# Minibinder substitutions against a Parasutterella DUF3846 domain-containing protein

Target sequence: MNQILAVLVTLDPDKSSRVIAREVVFDGTLAEMYRLIDCDTVEHIPLKLSNETVDVFVDEWGRFSSKPLMVITRRLMVFGNALMTQTGAEGEAVSLSDSARREISYLADEYHEITEGEEAGE

Starting binder: MEPIAEFVNNGLLIAVFVAVKDGRIYLIIALVDENDRVSIQKFRISSEVAEEFEERSKHLSFEEFEELLRKHGLRIR

Modelled complex:
Amino acid sequence: MNQILAVLVTLDPDKSSRVIAREVVFDGTLAEMYRLIDCDTVEHIPLKLSNETVDVFVDEWGRFSSKPLMVITRRLMVFGNALMTQTGAEGEAVSLSDSARREISYLADEYHEITEGEEAGE
Amino acid sequence: MEPIAEFVNNGLLIAVFVAVKDGRIYLIIALVDENDRVSIQKFRISSEVAEEFEERSKHLSFEEFEELLRKHGLRIR
């Protein structure tokens, strides 16, 4: 049984503008990625950290699927839950390094607010 | 996910998206300050207006983008 230590980033249910980075374990299959992200097709986005790169997976159709915008960093804005892993030497999903997990947690701790706007012509 | 436009104005990063929620089209503007504090503003727009923003926004300066917002009765708070 494959056990991959990843991070799942979601909106804070108690503070709707904030993101929460949670460590999760999954089996590395697409089916479990789909379950965690709540989608049927994933998009891959690289996230460059201080000394390494993280693989970010999100719903490819998130902006069309009624998913909220999450701002994780200045360089990472996604619609819906984001699952973060790393890639092994043969292209397989592998557990995040300790340093990647710490840096992701630090980035996700930033304060966020949502200000609702007006509709056009309202 | 790639925004339809990004701007930097006085240290503020502005990222613009078009999204659909519950069958309605929104222009979404994320503002990120130097301390990574985030403000997100959503504006419901018609498909015609969304198409205009999608076609033009990446070719505009921030000032011109603000003018396009004003044309449609919108402004960044």

All structures, and all judgments of whether a substitution strengthens, weakens or preserves binding, are computed rather than measured.

## Round 1: K42->P/L74->R

If K42->P/L74->R is made in the starting binder, binding is likely to be far poorer. Binder K42, on strand 4, originally forms a salt bridge with target E116 and a backbone hydrogen bond with G117, while binder L74 rests on target A120. The variant cannot be placed reliably. Proline may disrupt the strand pairing, but the substitutions are not tested separately.

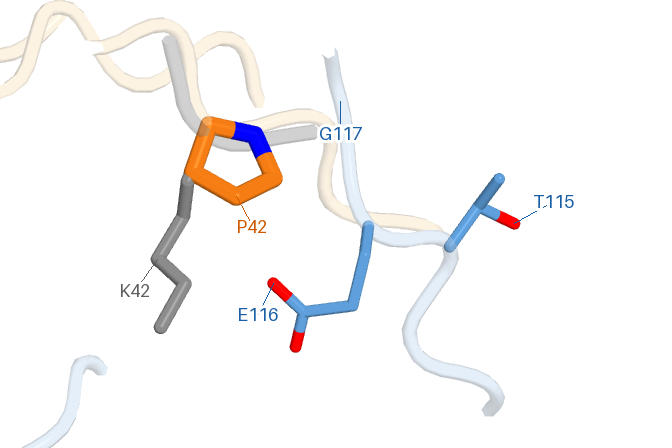
K42->P laid onto the earlier pose, with the old side chain gray, the new one orange and target T115, E116 and G117 blue. Throughout, dashed lines are the polar contacts of just the one model drawn; the text goes by what most predictions agree on, which may be fewer bonds.

## Round 2: L13->D/E34->K

With L13->D/E34->K, the binder is predicted to hold the target less firmly. Beforehand, binder L13 on strand 2 lies against target R74, which binder loop residue E34 grazes. Afterward, no dependable pose emerges. Lost nonpolar contact or a lysine near the arginine could be responsible.

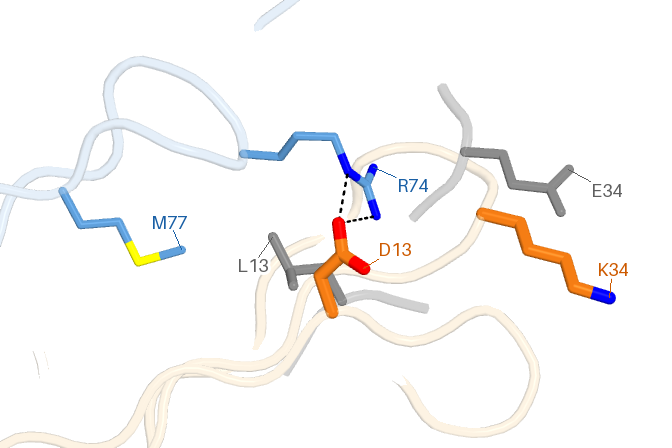
L13->D/E34->K with target R74 and M77.

## Round 3: R44->A/L74->Q

The R44->A/L74->Q variant is modelled as neither stronger nor weaker. Binder R44, on strand 4, gives up a salt bridge with target E119 and a backbone bond with A120, and both new residues only brush A120. Binder residues 20 to 22 also let go of target S66, so these contacts appear dispensable here.

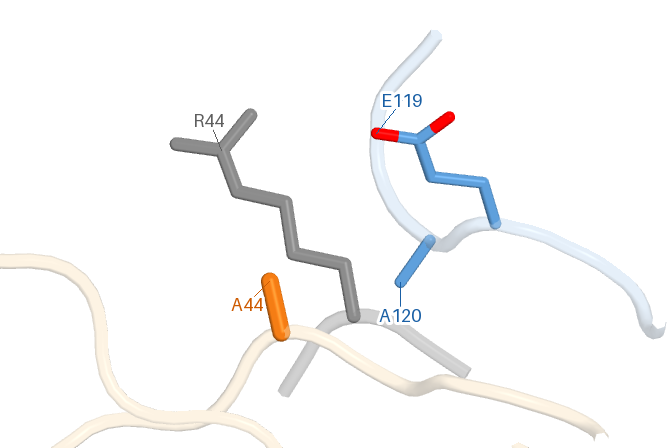
R44->A with target E119 and A120.

## Round 4: K42->L

If K42->L is made, binding is likely to be much poorer. The lysine's bonds to target E116 and G117 give way to an uncertain pose. Leucine can still make backbone hydrogen bonds, which suggests that the side chain matters beside this acidic stretch.

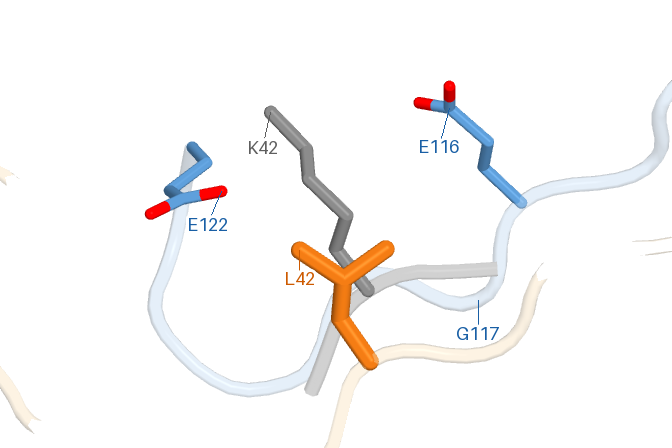
K42->L with target E116, G117 and E122.

## Round 5: L13->F

With L13->F, the binder is expected to hold the target more firmly, and this variant replaces the start as the working design. Phenylalanine keeps the contact with target R74 and also reaches M77, plausibly because its broad ring covers more nonpolar surface. Strand 4 adjusts too: binder V38 and I40 gain backbone bonds to target T115 and G117, while I40 leaves target L69 and I114.

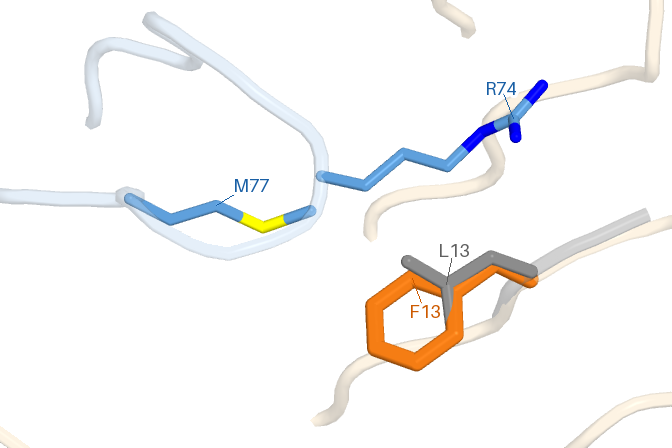
L13->F with target R74 and M77.

## Round 6: R44->K

Built from the new working design, the R44->K variant is predicted to bind about equally well. Binder R44 now makes backbone bonds with target E119 and G121, whereas lysine merely skims E119. This end of the strand again seems to contribute little.

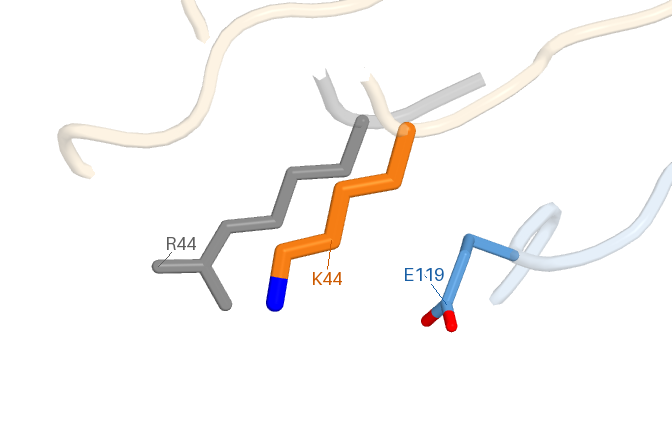
R44->K with target E119.

## Round 7: V18->D

If V18->D is made, binding is likely to be comparable. This strand 2 residue keeps its backbone bond to target R63 and adds a salt bridge with it. Binder V38 meanwhile loses contacts with target Y111, I114 and T115, which may offset any gain. The working design keeps valine.

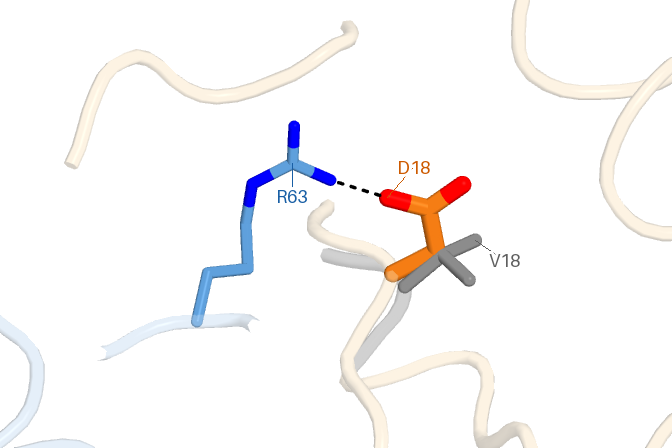
V18->D with target R63.

## Round 8: F13->E/Y26->L

With F13->E/Y26->L, the modelled hold on the target is weaker. Glutamate trades the ring's packing against target R74 and M77 for a salt bridge with R74. On strand 3, binder position 26 trades a hydrogen bond to target E118 for packing against E119. Binder A15 also loses target M77. Covering M77 may matter more than pairing charges, though neither substitution is isolated.

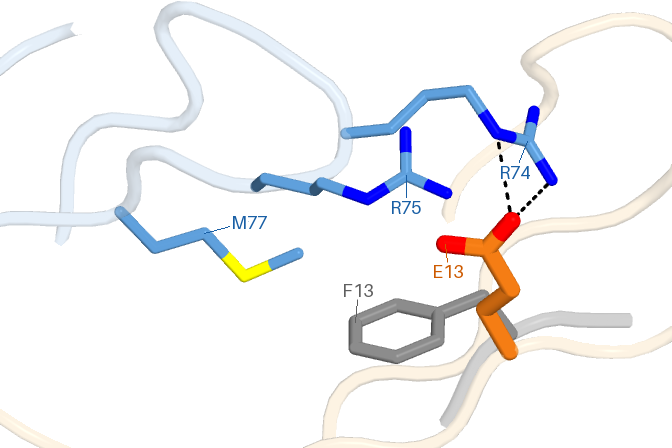
F13->E with target R74, R75 and M77.

## Round 9: V20->S

The V20->S variant is computed to be the weaker binder. Binder V20, on strand 2, sits against target F64 and makes backbone bonds with R63 and S66; serine retains only the R63 bond. Since the S66 bond disappears harmlessly in round 3, lost hydrophobic contact with F64 is the likelier cause.

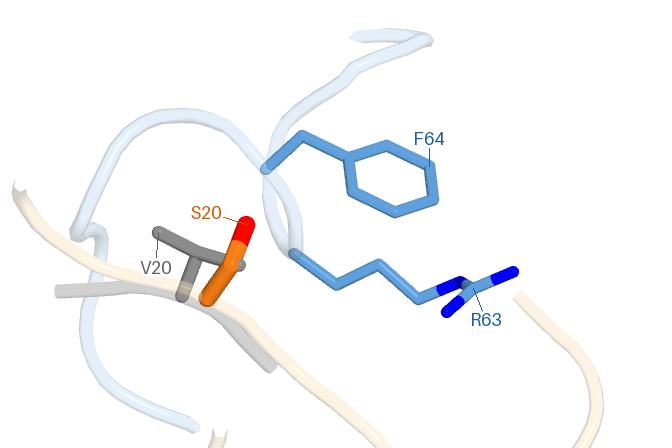
V20->S with target R63 and F64.

## Round 10: V38->P/S39->T

If V38->P/S39->T is made, binding is likely to be better, and both substitutions enter the working design. Binder position 38 stays on target V71, exchanges Y111 and I114 for H112, and moves its backbone bond from T115 to E113. Binder position 39 makes only glancing contact before and after. Binder I40 regains target L69 and I114 and adds a backbone bond to E113. Strand 4 may therefore sit better, but neither substitution can be credited alone.

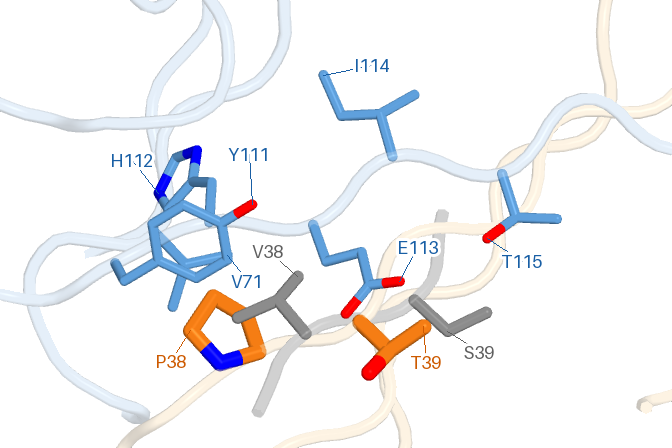
V38->P/S39->T with target V71 and Y111 through T115.

## Round 11: F17->Y/R44->P

With F17->Y/R44->P, the binder is predicted to hold the target far less firmly. On strand 2, tyrosine touches target L69, M77 and F79 just as phenylalanine does. Proline loses the backbone bond to target A120, and binder K42 loses its bond to target T115. The cost could come from a hydroxyl in a hydrophobic patch, from proline distorting strand 4, or from both.

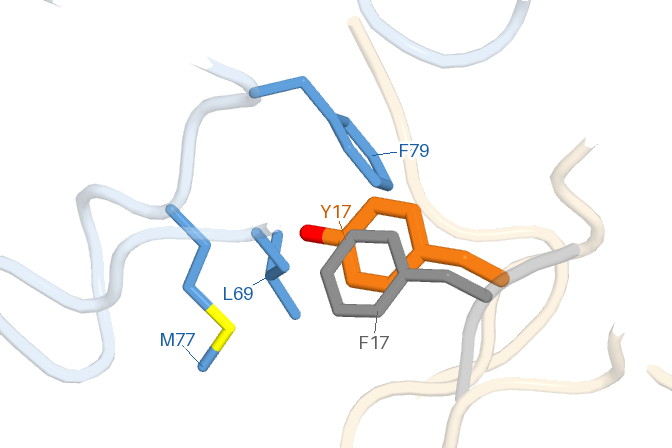
F17->Y with target L69, M77 and F79.

## Round 12: K21->Q

The K21->Q variant is modelled as the stronger binder and becomes the working design. At the end of strand 2, glutamine preserves the contact with target S66 and adds a hydrogen bond to the backbone of K67. That bond, and perhaps the removal of a positive charge near a target lysine, seems to outweigh the loss of binder P38's bond to target E113.

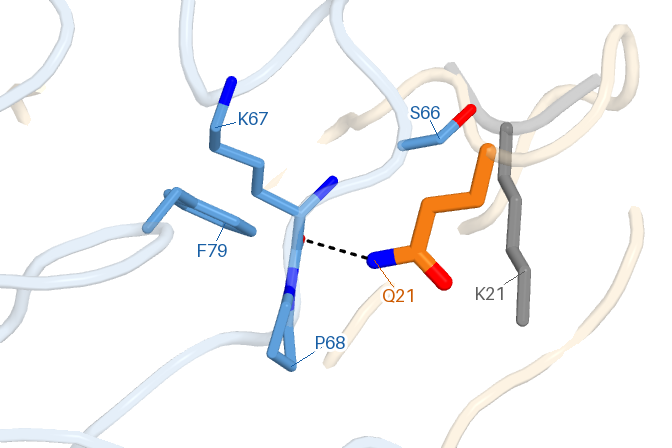
K21->Q with target S66, K67, P68 and F79.

## Round 13: H59->Y

If H59->Y is made, binding is likely to be similar, and the substitution is not kept. Neither residue at this binder helix position contacts the target consistently. The salt bridge from binder K42 to target E116 drops out without evident cost.

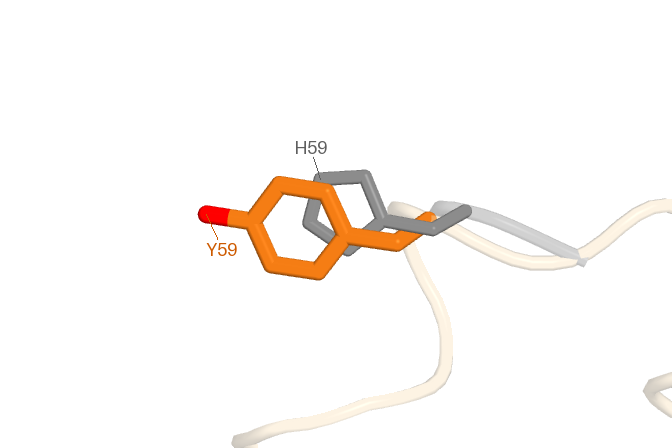
H59->Y, with no target residue near enough to draw.

## Round 14: F13->Y/K42->R

With F13->Y/K42->R, the binder is expected to hold on about as firmly. Tyrosine still covers target R74 and M77, while arginine reproduces the backbone bonds to target T115 and G117 and the salt bridge with E116. Conserving the ring and the charge apparently suffices, but neither substitution is carried forward.

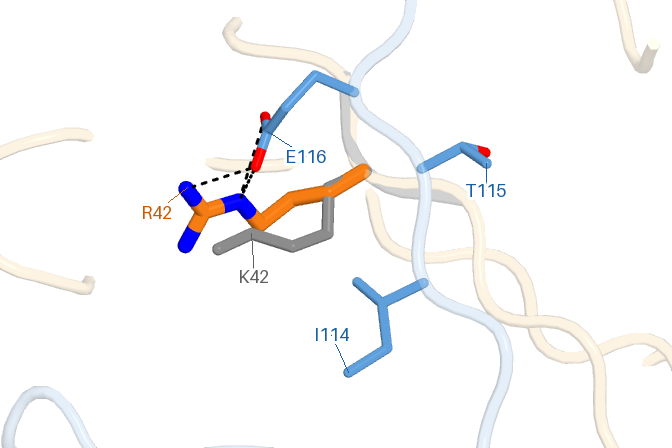
K42->R with target I114, T115 and E116.

## Round 15: Q41->N

The Q41->N variant is predicted to be the weaker binder. Binder Q41, on strand 4, only grazes target T115, and the shorter asparagine has no lasting contact. Yet the pose shifts: binder P38 leaves target H112, binder I40 leaves target L69 and I114, and binder V32 settles on target V71 and R74. The contacts at position 41 do not explain this movement.

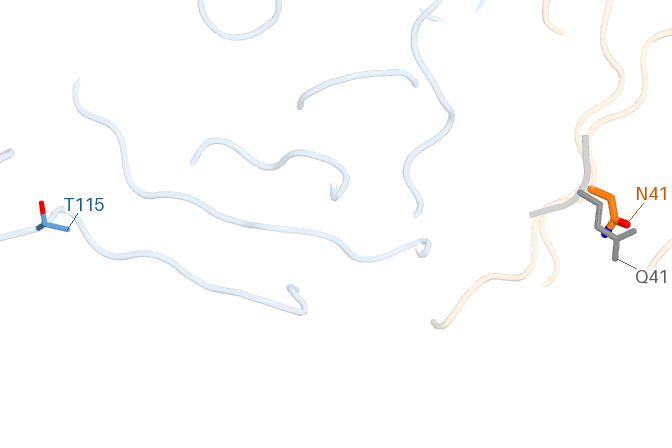
Q41->N with target T115.

## Round 16: K42->L

If K42->L is made in the current working design, binding is likely to be far poorer. Lysine ties strand 4 to target T115, E116 and G117, and with leucine no reliable complex is found. The intervening gains evidently do not compensate for replacing it.

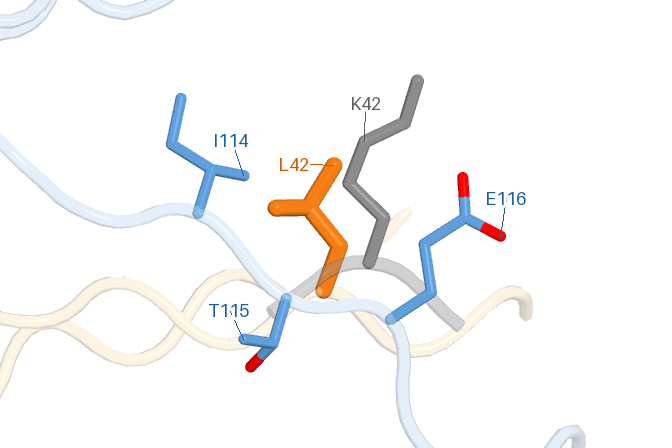
K42->L with target I114, T115 and E116.

## Round 17: V20->I

With V20->I, the computed hold is about as firm, so valine stays. Isoleucine maintains the packing against target F64 and the backbone bonds to R63 and S66. Set beside serine, this suggests that the position needs a hydrophobic side chain but gains little from extra bulk.

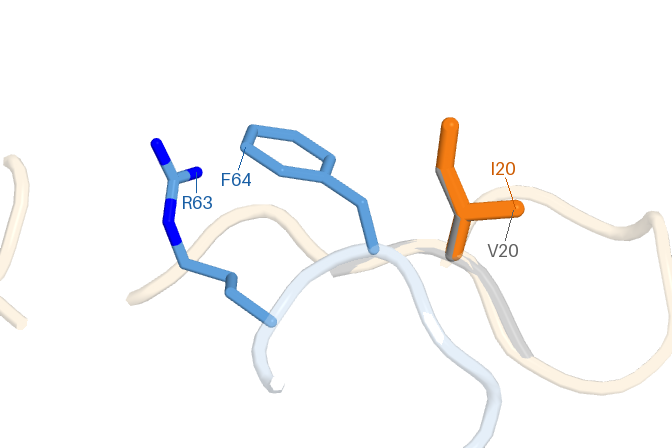
V20->I with target R63 and F64.

## Round 18: R37->K/K42->L

The R37->K/K42->L variant is modelled as a much weaker binder. In the working design, binder R37 and K42 on strand 4 form salt bridges with target E110 and E116, respectively; the variant has no trustworthy pose. K42->L alone is similarly damaging, so the effect of R37->K remains unknown.

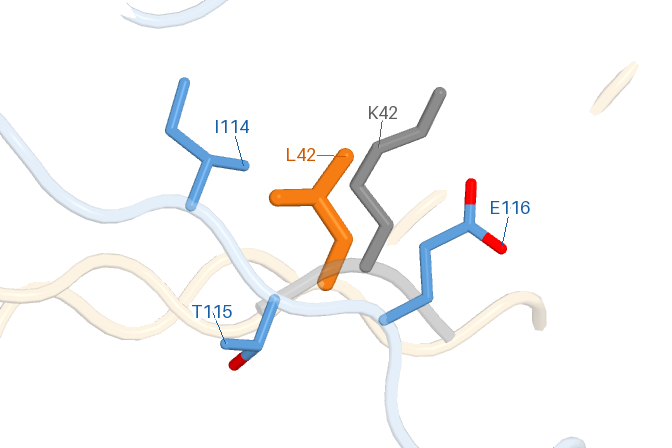
K42->L beside target I114, T115 and E116.

## Round 19: R44->K

If R44->K is made, binding is likely to be comparable, and arginine is retained. Lysine keeps the packing against target E119 and the backbone bond to A120, but lacks arginine's salt bridge with E122. Binder K42 also loses its bridge to target E116, so that bridge alone seems unable to explain the sensitivity of position 42.

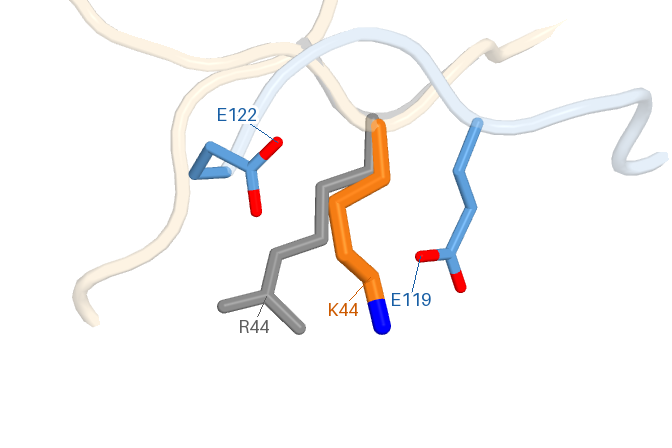
R44->K with target E119 and E122.

## The resulting design

The best design comes from round 12 and carries L13->F/K21->Q/V38->P/S39->T. It is predicted to bind far better than the start, with a confidently modelled interface.

Final sequence: MEPIAEFVNNGLFIAVFVAVQDGRIYLIIALVDENDRPTIQKFRISSEVAEEFEERSKHLSFEEFEELLRKHGLRIR

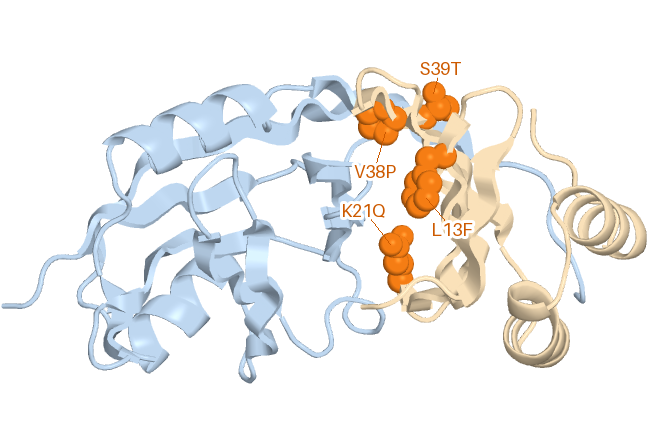
The whole final complex, with the target pale blue, the binder pale orange and side chains that differ from the start as orange spheres.

## What this target wants from a binder

The predictions favor an interface carried by binder strands 2 and 4. On strand 2, they favor an aromatic residue at 13 over target R74 and M77, valine or isoleucine at 20 against target F64, and glutamine at 21 reaching the backbone of target K67. Binder F17 covers the target's hydrophobic L69, M77 and F79.

Strand 4 pairs with the target backbone from E113 onward. Here the predictions favor binder P38 and T39 together, I40 against target L69 and I114, glutamine at 41, and a long, positively charged side chain at 42 beside the target's acidic tail. Binder position 44 is more forgiving, accepting lysine and, in one paired test, alanine.

The clearest substitution to avoid is leucine at 42, followed by serine at 20 and asparagine at 41. Acidic residues at 13, tyrosine at 17 and proline at 42 or 44 are also suspect, although their predicted losses come only from paired substitutions.